Designing a minibinder against a VbhA antitoxin domain

The target is the antitoxin VbhA domain-containing protein from Brevibacterium.

Target sequence: MTAATQAPTKPLDLEAKWPEIFDSMTPRQVHTVVQIVASSWHEGREPEREHTARLAARVRGDLSKAEYRRLEGLPPAR

Starting binder sequence: MEELSIDERIEEFAENMIDKFKKEDDLSPSDDFFKKESERFDYYKEDFLNYLNRENLAHLSKKEKRKLFRKLRVRFEEQILDKLEEEEKKQ

The two are predicted to dock like this:
Amino acid sequence: MTAATQAPTKPLDLEAKWPEIFDSMTPRQVHTVVQIVASSWHEGREPEREHTARLAARVRGDLSKAEYRRLEGLPPAR
Amino acid sequence: MEELSIDERIEEFAENMIDKFKKEDDLSPSDDFFKKESERFDYYKEDFLNYLNRENLAHLSKKEKRKLFRKLRVRFEEQILDKLEEEEKKQ
């Protein structure tokens, strides 16, 4: 039996939540990912680990723009 | 007279909305930009619903509309990333 604990909801601290995603990133790259995910979180969506990881890979340059579109379910650019 | 798929029509709608952002406001990356981008996106939700009506897509389920809206959101994320990459090259 788990009871919901009313711990303070952190601000969007993705580095503490998923440090392995950000391990190789510059502070500017981390800031970019955090800010974009915060925009989605503000919409009432919980941050998703897999989306955050794909976005981080895009920001690092490890995913191309086209690969990111495909993984996120957008059609190919025409 | 080629017929566009639903996904292609959503992509065109997203392109038109992004062009409106560029004409109406500066998309410079800053802390204030992300807050403004979120507020703009909420504002354009109504345009998206009106677009669905005009395109004869109002009958889609809530789940289907949410999937399309999510794709629209990801398209705006791409625009932010493209803008940030452009700003880095200007150093």

All structures and binding outcomes here come from computation, and none has been measured.

1. The first variant of the binder is Glu37→Thr + Val74→Met + Leu84→His. In the starting design, which is the baseline, helix 2's Glu37 hydrogen-bonds to target Ser39. On helix 3, Val74 rests against target Glu72 and Leu74, and Leu84 against target Thr32. Computed binding is about level, so the baseline stays. His84 hydrogen-bonds to Thr32 and also reaches target Arg28, Gln29 and Val59, while Met74 keeps the valine's partners. Thr37 loses its hold, however, and helix 1 loses salt bridges to target Arg69 and Arg78. Gains and losses may cancel.

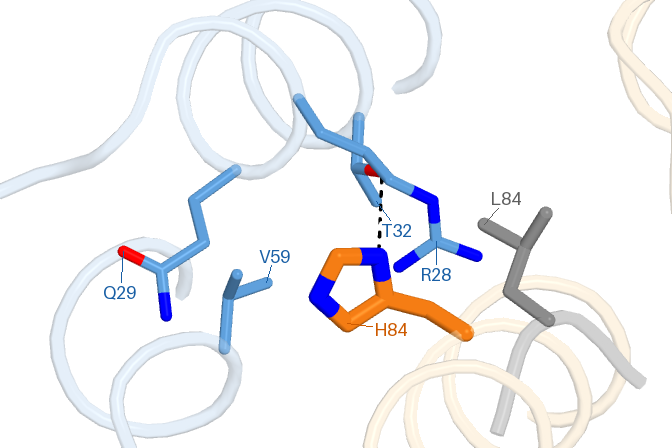
Leu84→His among target Arg28, Gln29, Thr32 and Val59, with the old side chain gray, the new one orange and target residues blue. In every panel, a dashed line is a polar contact in that particular model; the text goes by what most predictions agree on, which may be fewer bonds.

2. Glu8→Tyr + Glu78→Arg replaces acids on helices 1 and 3, which form salt bridges with target Arg78 and Arg69, respectively. Computed binding goes down, and the variant is dropped. The model cannot place this binder reliably. Removing both acids and putting a positive charge near Arg69 plausibly spoils the match with a basic surface.

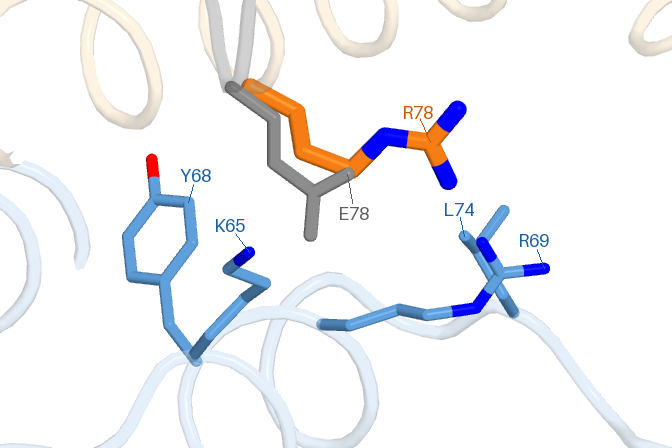
Glu78→Arg near target Lys65, Tyr68, Arg69 and Leu74.

3. Glu11→Asp + Asp82→Glu shortens one acid and lengthens another. Glu11, on helix 1, pairs with target Arg69, and Asp82, on helix 3, with target Arg58 and Lys65. Computed binding goes up, making this the baseline. The binder shifts on the target, leaving Asp11 grazing target Pro75 and Glu82 without a steady partner, while binder Ser38 meets target Ser39. With salt bridges lost, the contacts do not explain the gain, although the new placement may fit better overall.

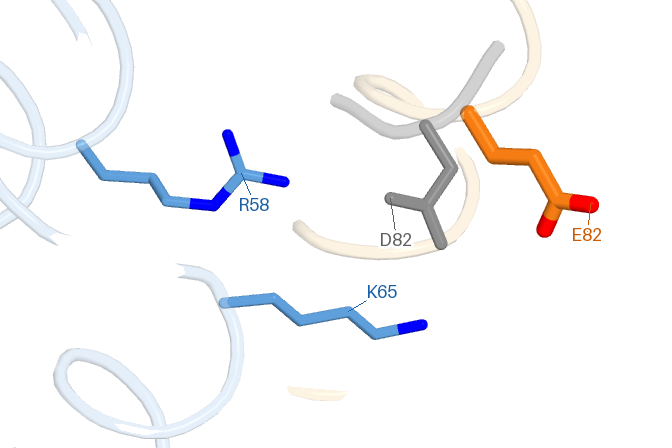
Asp82→Glu beside target Arg58 and Lys65.

4. Next comes Glu15→Phe + Phe41→Tyr + Arg75→Met. Glu15 on helix 1 and Phe41 on helix 2 have no steady target contact in the baseline, and helix 3's Arg75 lies near the like charge of target Arg69. The variant raises computed binding and is carried forward. Phe15 lies against target Pro75 and Arg78, Met75 against target Leu74 and Pro75, and Tyr41 against target His42. Binder Glu12 also gains a salt bridge to Arg78. Covering the leucine and proline with nonpolar side chains while removing a repulsion probably helps, though the credit cannot be divided.

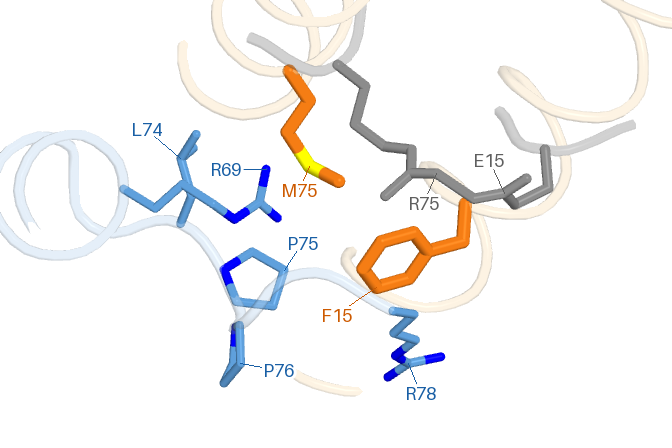
Arg75→Met and Glu15→Phe around target Arg69, Leu74, Pro75 and Arg78.

5. In Phe15→Glu + Ser38→Ala + Glu82→Asp, the outgoing Phe15 covers target Pro75 and Arg78, Ser38 on helix 2 brushes target Ser39 and His42, and Glu82 now pairs with target Lys65. Down goes computed binding, and the baseline stands. Ala38 sits against Ser39 and Asp82 keeps the salt bridge, but Glu15 finds no partner. Binder Asp11, Glu12 and Met75 also lose contacts with the target's C-terminal loop, suggesting that the phenylalanine helps hold this region together.

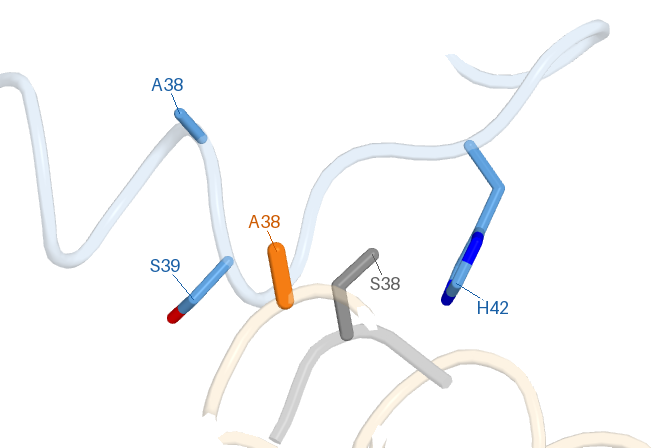
Ser38→Ala facing target Ala38, Ser39 and His42.

6. Arg70→Tyr + Glu88→Asp alters both ends of helix 3. Arg70 bridges to target Glu48 and Glu72, despite lying near target Arg54, and Glu88 pairs with target Arg28. The result is lower computed binding, so neither substitution is kept. Asp88 preserves its salt bridge, whereas Tyr70 only skims target Arg45. The likely cost is the lost charge pairing at position 70, which a neutral ring cannot supply.

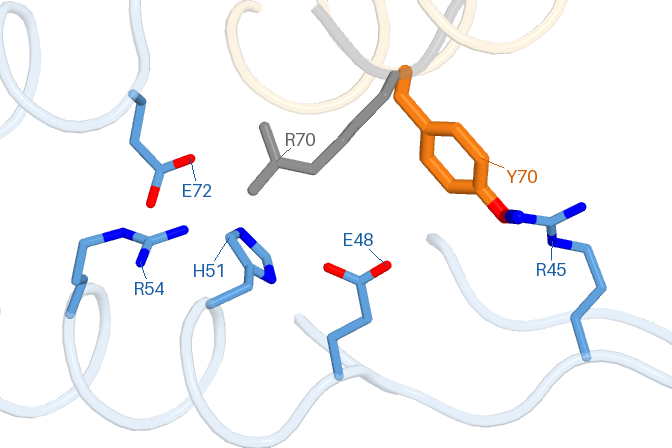
Arg70→Tyr near target Arg45, Glu48, Arg54 and Glu72.

7. Asn16→Asp + Glu39→Lys + Val74→Ile changes two residues with no steady target contact, on helices 1 and 2, along with a valine now nestled among target His51, Tyr68, Glu72 and Leu74. Computed binding rises, and all three enter the baseline. Ile74 has the same neighbors, and Asp16 and Lys39 remain unengaged. The extra carbon may fill the pocket better, but the contacts alone do not show this, and the charge changes could contribute.

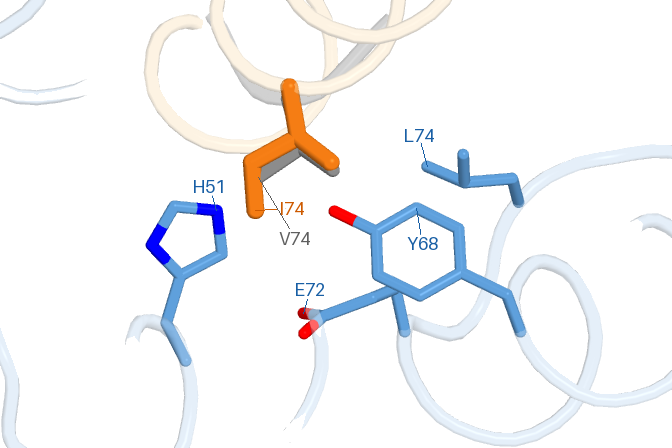
Val74→Ile among target His51, Tyr68, Glu72 and Leu74.

8. Asp11→Tyr + Glu82→Lys + Glu85→Asp involves three acids. Asp11 touches target Pro75, while on helix 3 Glu82 pairs with target Lys65 and Glu85 with target Arg58. Computed binding falls sharply, and the variant is set aside. No dependable binding arrangement emerges. Lysine facing Lys65, a shorter reach toward Arg58 and a bulky ring beside Pro75 are all possible causes.

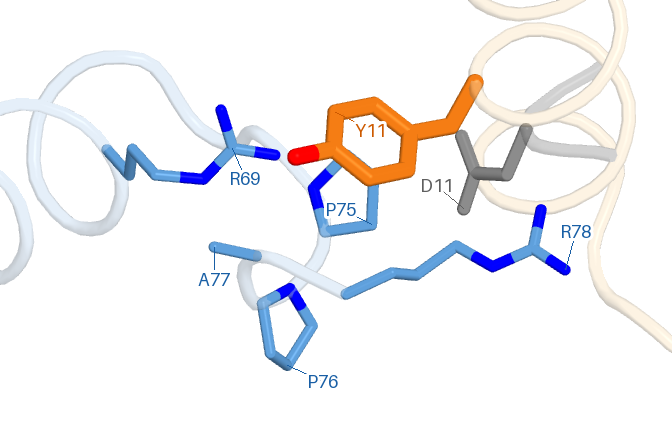
Asp11→Tyr near target Arg69, Pro75 and Arg78, with the variant overlaid on the earlier design's pose.

9. The substitutions are Asp11→Glu + Glu37→Gln + Lys71→Ala. In the baseline these residues lean on target Pro75, Ser39 and Leu74, respectively, Lys71 doing so from helix 3. Here computed binding goes down a long way, leaving the baseline in place. Glu11 still meets Pro75, but Gln37 disengages and Ala71 hardly reaches Leu74. Binder Glu12 loses its bridge to target Arg78, and binder Glu77 no longer presses on target Ser40. The loosening is widespread and cannot be pinned on one substitution.

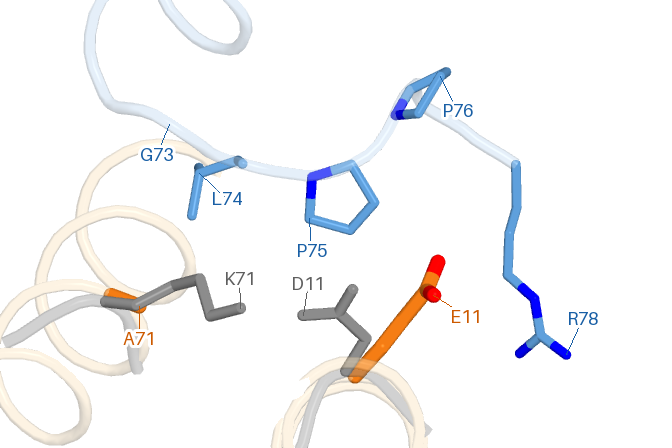
Asp11→Glu and Lys71→Ala along target Gly73, Leu74, Pro75 and Arg78.

10. Leu4→Lys + Glu37→Met changes a loop residue with no steady target contact and the glutamate resting on target Ser39. Computed binding goes up, and this becomes the baseline. Lys4 stays free and Met37 only grazes Ser39, but binder Arg73 gains contact with target Arg45 and a salt bridge to target Glu48. Binder Asp42 also no longer sits near the like charge of target Glu43, so the benefit may be indirect. The contacts of binder Glu12 with target Arg78 and binder Lys71 with target Leu74 disappear, so neither seems essential.

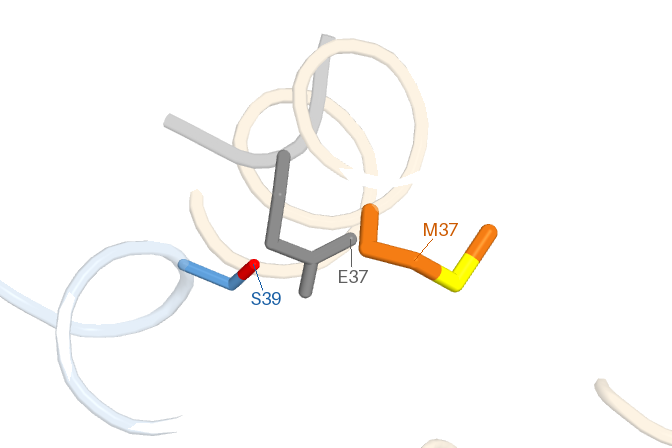
Glu37→Met beside target Ser39.

11. Glu2→Arg + Ser28→Glu + Phe34→Tyr changes two loop residues that have no steady target contact and a helix 2 ring lying on target Gln35 and Ile36. Computed binding hardly moves, and the baseline is retained. The new loop residues remain unengaged, and Tyr34 keeps the phenylalanine's partners. The site appears to accept a hydroxyl without rewarding it.

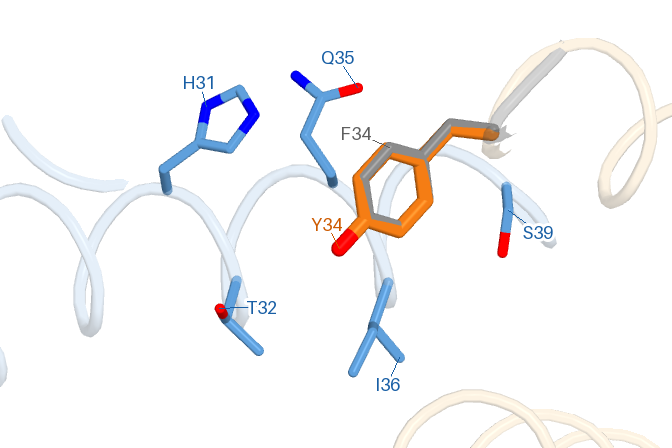
Phe34→Tyr near target His31, Thr32, Gln35 and Ile36.

12. Phe34→Tyr + Ile80→Leu combines the same ring change with one on helix 3. Both original residues touch target Ile36, and Phe34 also touches target Gln35. This pair lowers computed binding and is discarded. Tyr34 keeps only Gln35, and Leu80 makes just glancing contact with Ile36 and target Ser39. Since variant 11 tolerates the tyrosine, the leucine is the likelier cause, perhaps because its different branching leaves Ile36 less well covered.

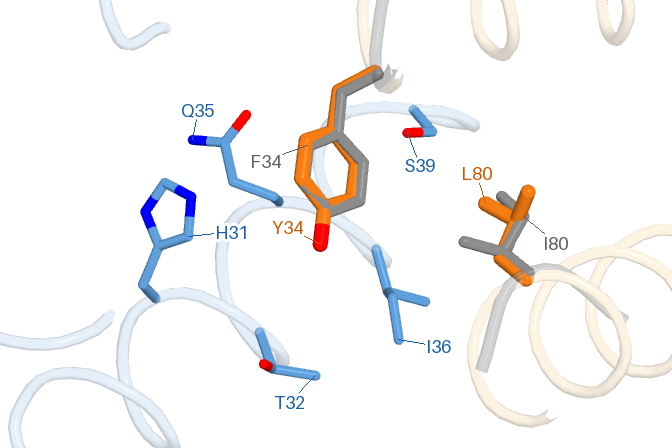
Phe34→Tyr and Ile80→Leu around target Gln35, Ile36 and Ser39.

13. Arg73→Met + Ile80→Met + Glu85→Ile lies wholly on helix 3. Arg73 lies against target Ser40 and Arg45 and pairs with target Glu48, Ile80 touches target Ile36, and Glu85 pairs with target Arg58. Computed binding declines, so the baseline holds. Met80 still reaches Ile36, but Met73 and Ile85 have no steady partners. Giving up salt bridges without gaining packing at those positions is the probable cost.

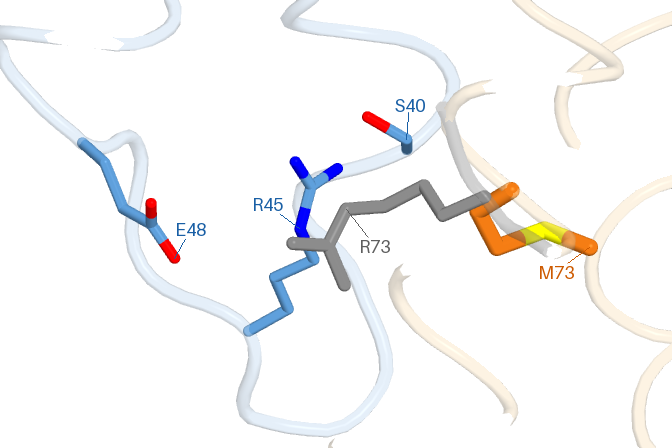
Arg73→Met near target Ser40, Arg45 and Glu48.

14. With Asp11→Glu + Lys45→Gly, the residues replaced are the aspartate on target Pro75 and a helix 2 lysine that brushes target His42. There is a large drop in computed binding, and neither is adopted. Glu11 keeps Pro75 and adds a salt bridge to target Arg69, but binder Phe15 comes off Pro75, and Gly45 makes no steady contact. Glycine may destabilize the helix. Still, variants 3, 9 and 14 all favor the design with Asp11 over the one with Glu11, hinting that the shorter acid fits better, though it is never tested alone.

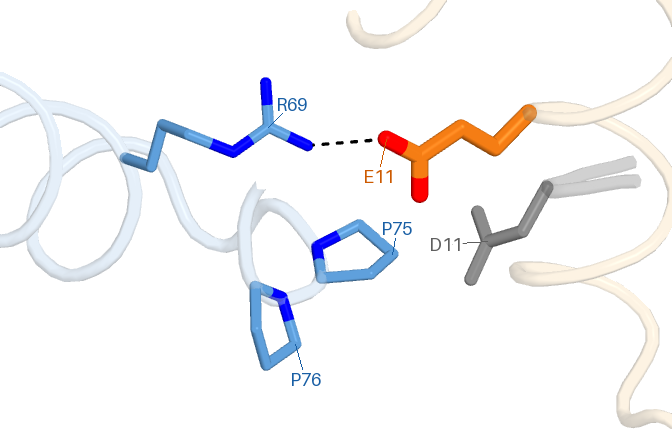
Asp11→Glu beside target Arg69, Pro75 and Pro76.

15. Arg70→Phe + Glu77→Arg + Leu81→Ile runs along helix 3. Arg70 pairs with target Glu48 and Glu72. Glu77 touches target Ile36 and hydrogen-bonds to target Ser40 and His51, while Leu81 sits against Ile36 and target Arg58 and Val59. Computed binding goes down steeply, and the baseline is unchanged. Phe70 rests on His51 in place of the salt bridges, Arg77 keeps its bond to Ser40 but loses His51, and both Ile81 and binder Phe34 lose Ile36. New salt bridges to target Glu43 and Arg58 do not compensate, probably because the center of the interface is disturbed.

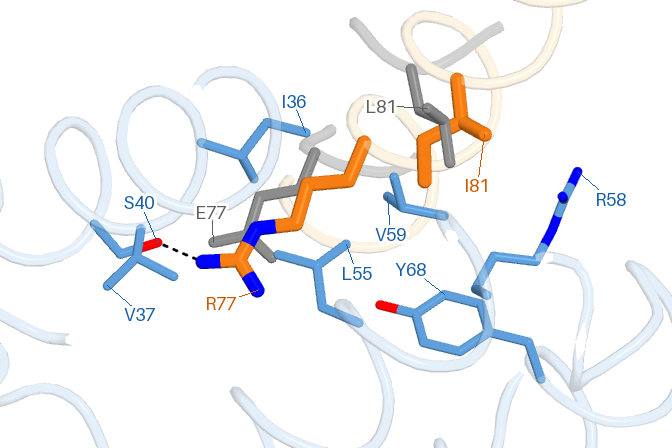
Leu81→Ile and Glu77→Arg among target Ile36, Ser40, Arg58 and Val59.

16. Arg73→Gln + Glu78→Trp + Ile80→Phe replaces the helix 3 residues that pair with target Glu48, pair with target Arg69 and touch target Ile36, respectively. Computed binding ends up far lower, and the variant is dropped. Trp78 spreads over target Lys65, Tyr68 and Leu74, but Gln73 makes only faint contacts, Phe80 has no steady one, and binder Phe34 slips off Ile36. The large rings apparently cannot make up for lost charge pairs and lost packing on Ile36.

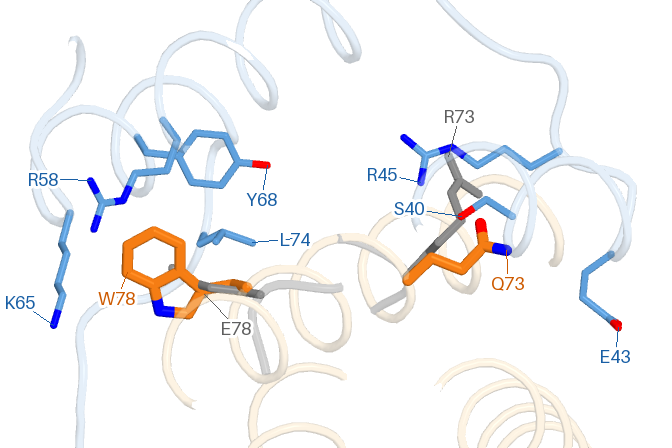
Glu78→Trp and Arg73→Gln with target Ser40, Arg45, Lys65, Tyr68 and Leu74.

17. Phe34→Tyr + Tyr51→Phe adds a hydroxyl to one helix 2 ring and removes it from another. Phe34 lies on target Gln35 and Ile36, and Tyr51 has no steady target contact. Computed binding is essentially unchanged, and the baseline stays. Tyr34 touches only Gln35, and Phe51 remains unengaged. This supports the inference that Leu80 is the main liability in variant 12.

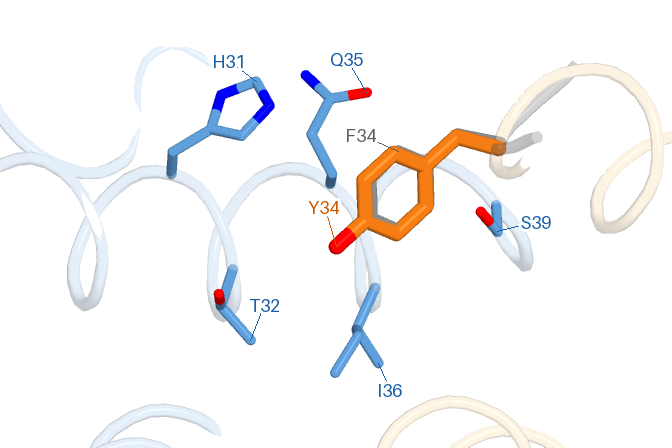
Phe34→Tyr with target Thr32, Gln35, Ile36 and Ser39.

The best design overall is variant 10, with a confidently modelled interface and computed binding far above that of the start. It carries Leu4→Lys + Glu11→Asp + Glu15→Phe + Asn16→Asp + Glu37→Met + Glu39→Lys + Phe41→Tyr + Val74→Ile + Arg75→Met + Asp82→Glu.

Final binder sequence: MEEKSIDERIDEFAFDMIDKFKKEDDLSPSDDFFKKMSKRYDYYKEDFLNYLNRENLAHLSKKEKRKLFRKLRIMFEEQILEKLEEEEKKQ

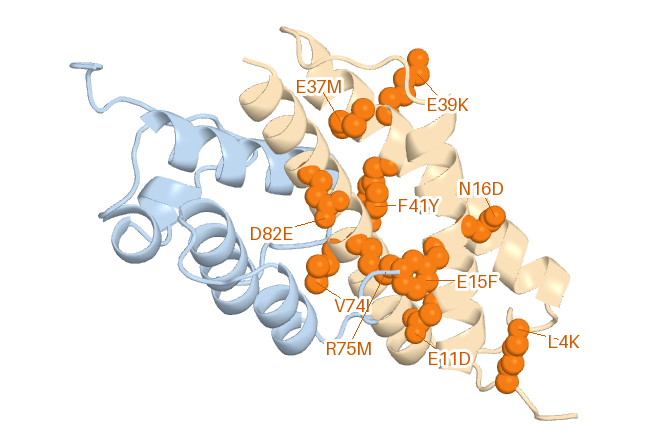
The whole final complex, with the target pale blue, the binder pale orange and side chains that differ from the start as orange spheres.

The predictions favor a binder whose helix 3 carries most of the interface, with charges matched site by site. Binder Arg70 and Arg73 serve the target's acidic Glu48, and Arg70 also Glu72. Further along, binder Glu78, Glu82, Glu85 and Glu88 meet target Arg69, Lys65, Arg58 and Arg28, respectively. Between these groups, binder Glu77 hydrogen-bonds to target Ser40 and His51.

They also favor closely fitted nonpolar side chains. Binder Ile80, Leu81 and Phe34 cover target Ile36, with tyrosine tolerated at 34, and binder Ile74 sits among target His51, Tyr68, Glu72 and Leu74. At the target's Leu74–Pro75 loop, the preferred binder residues are Met75, Phe15 and the short Asp11.

The changes to avoid, with the caution that each is tested only alongside others, are neutral residues at binder positions 70 and 73, positive charges at 77, 78 and 82, glutamate at 11 or 15, glycine at 45, and reshaped side chains at 80 and 81 that leave target Ile36 uncovered.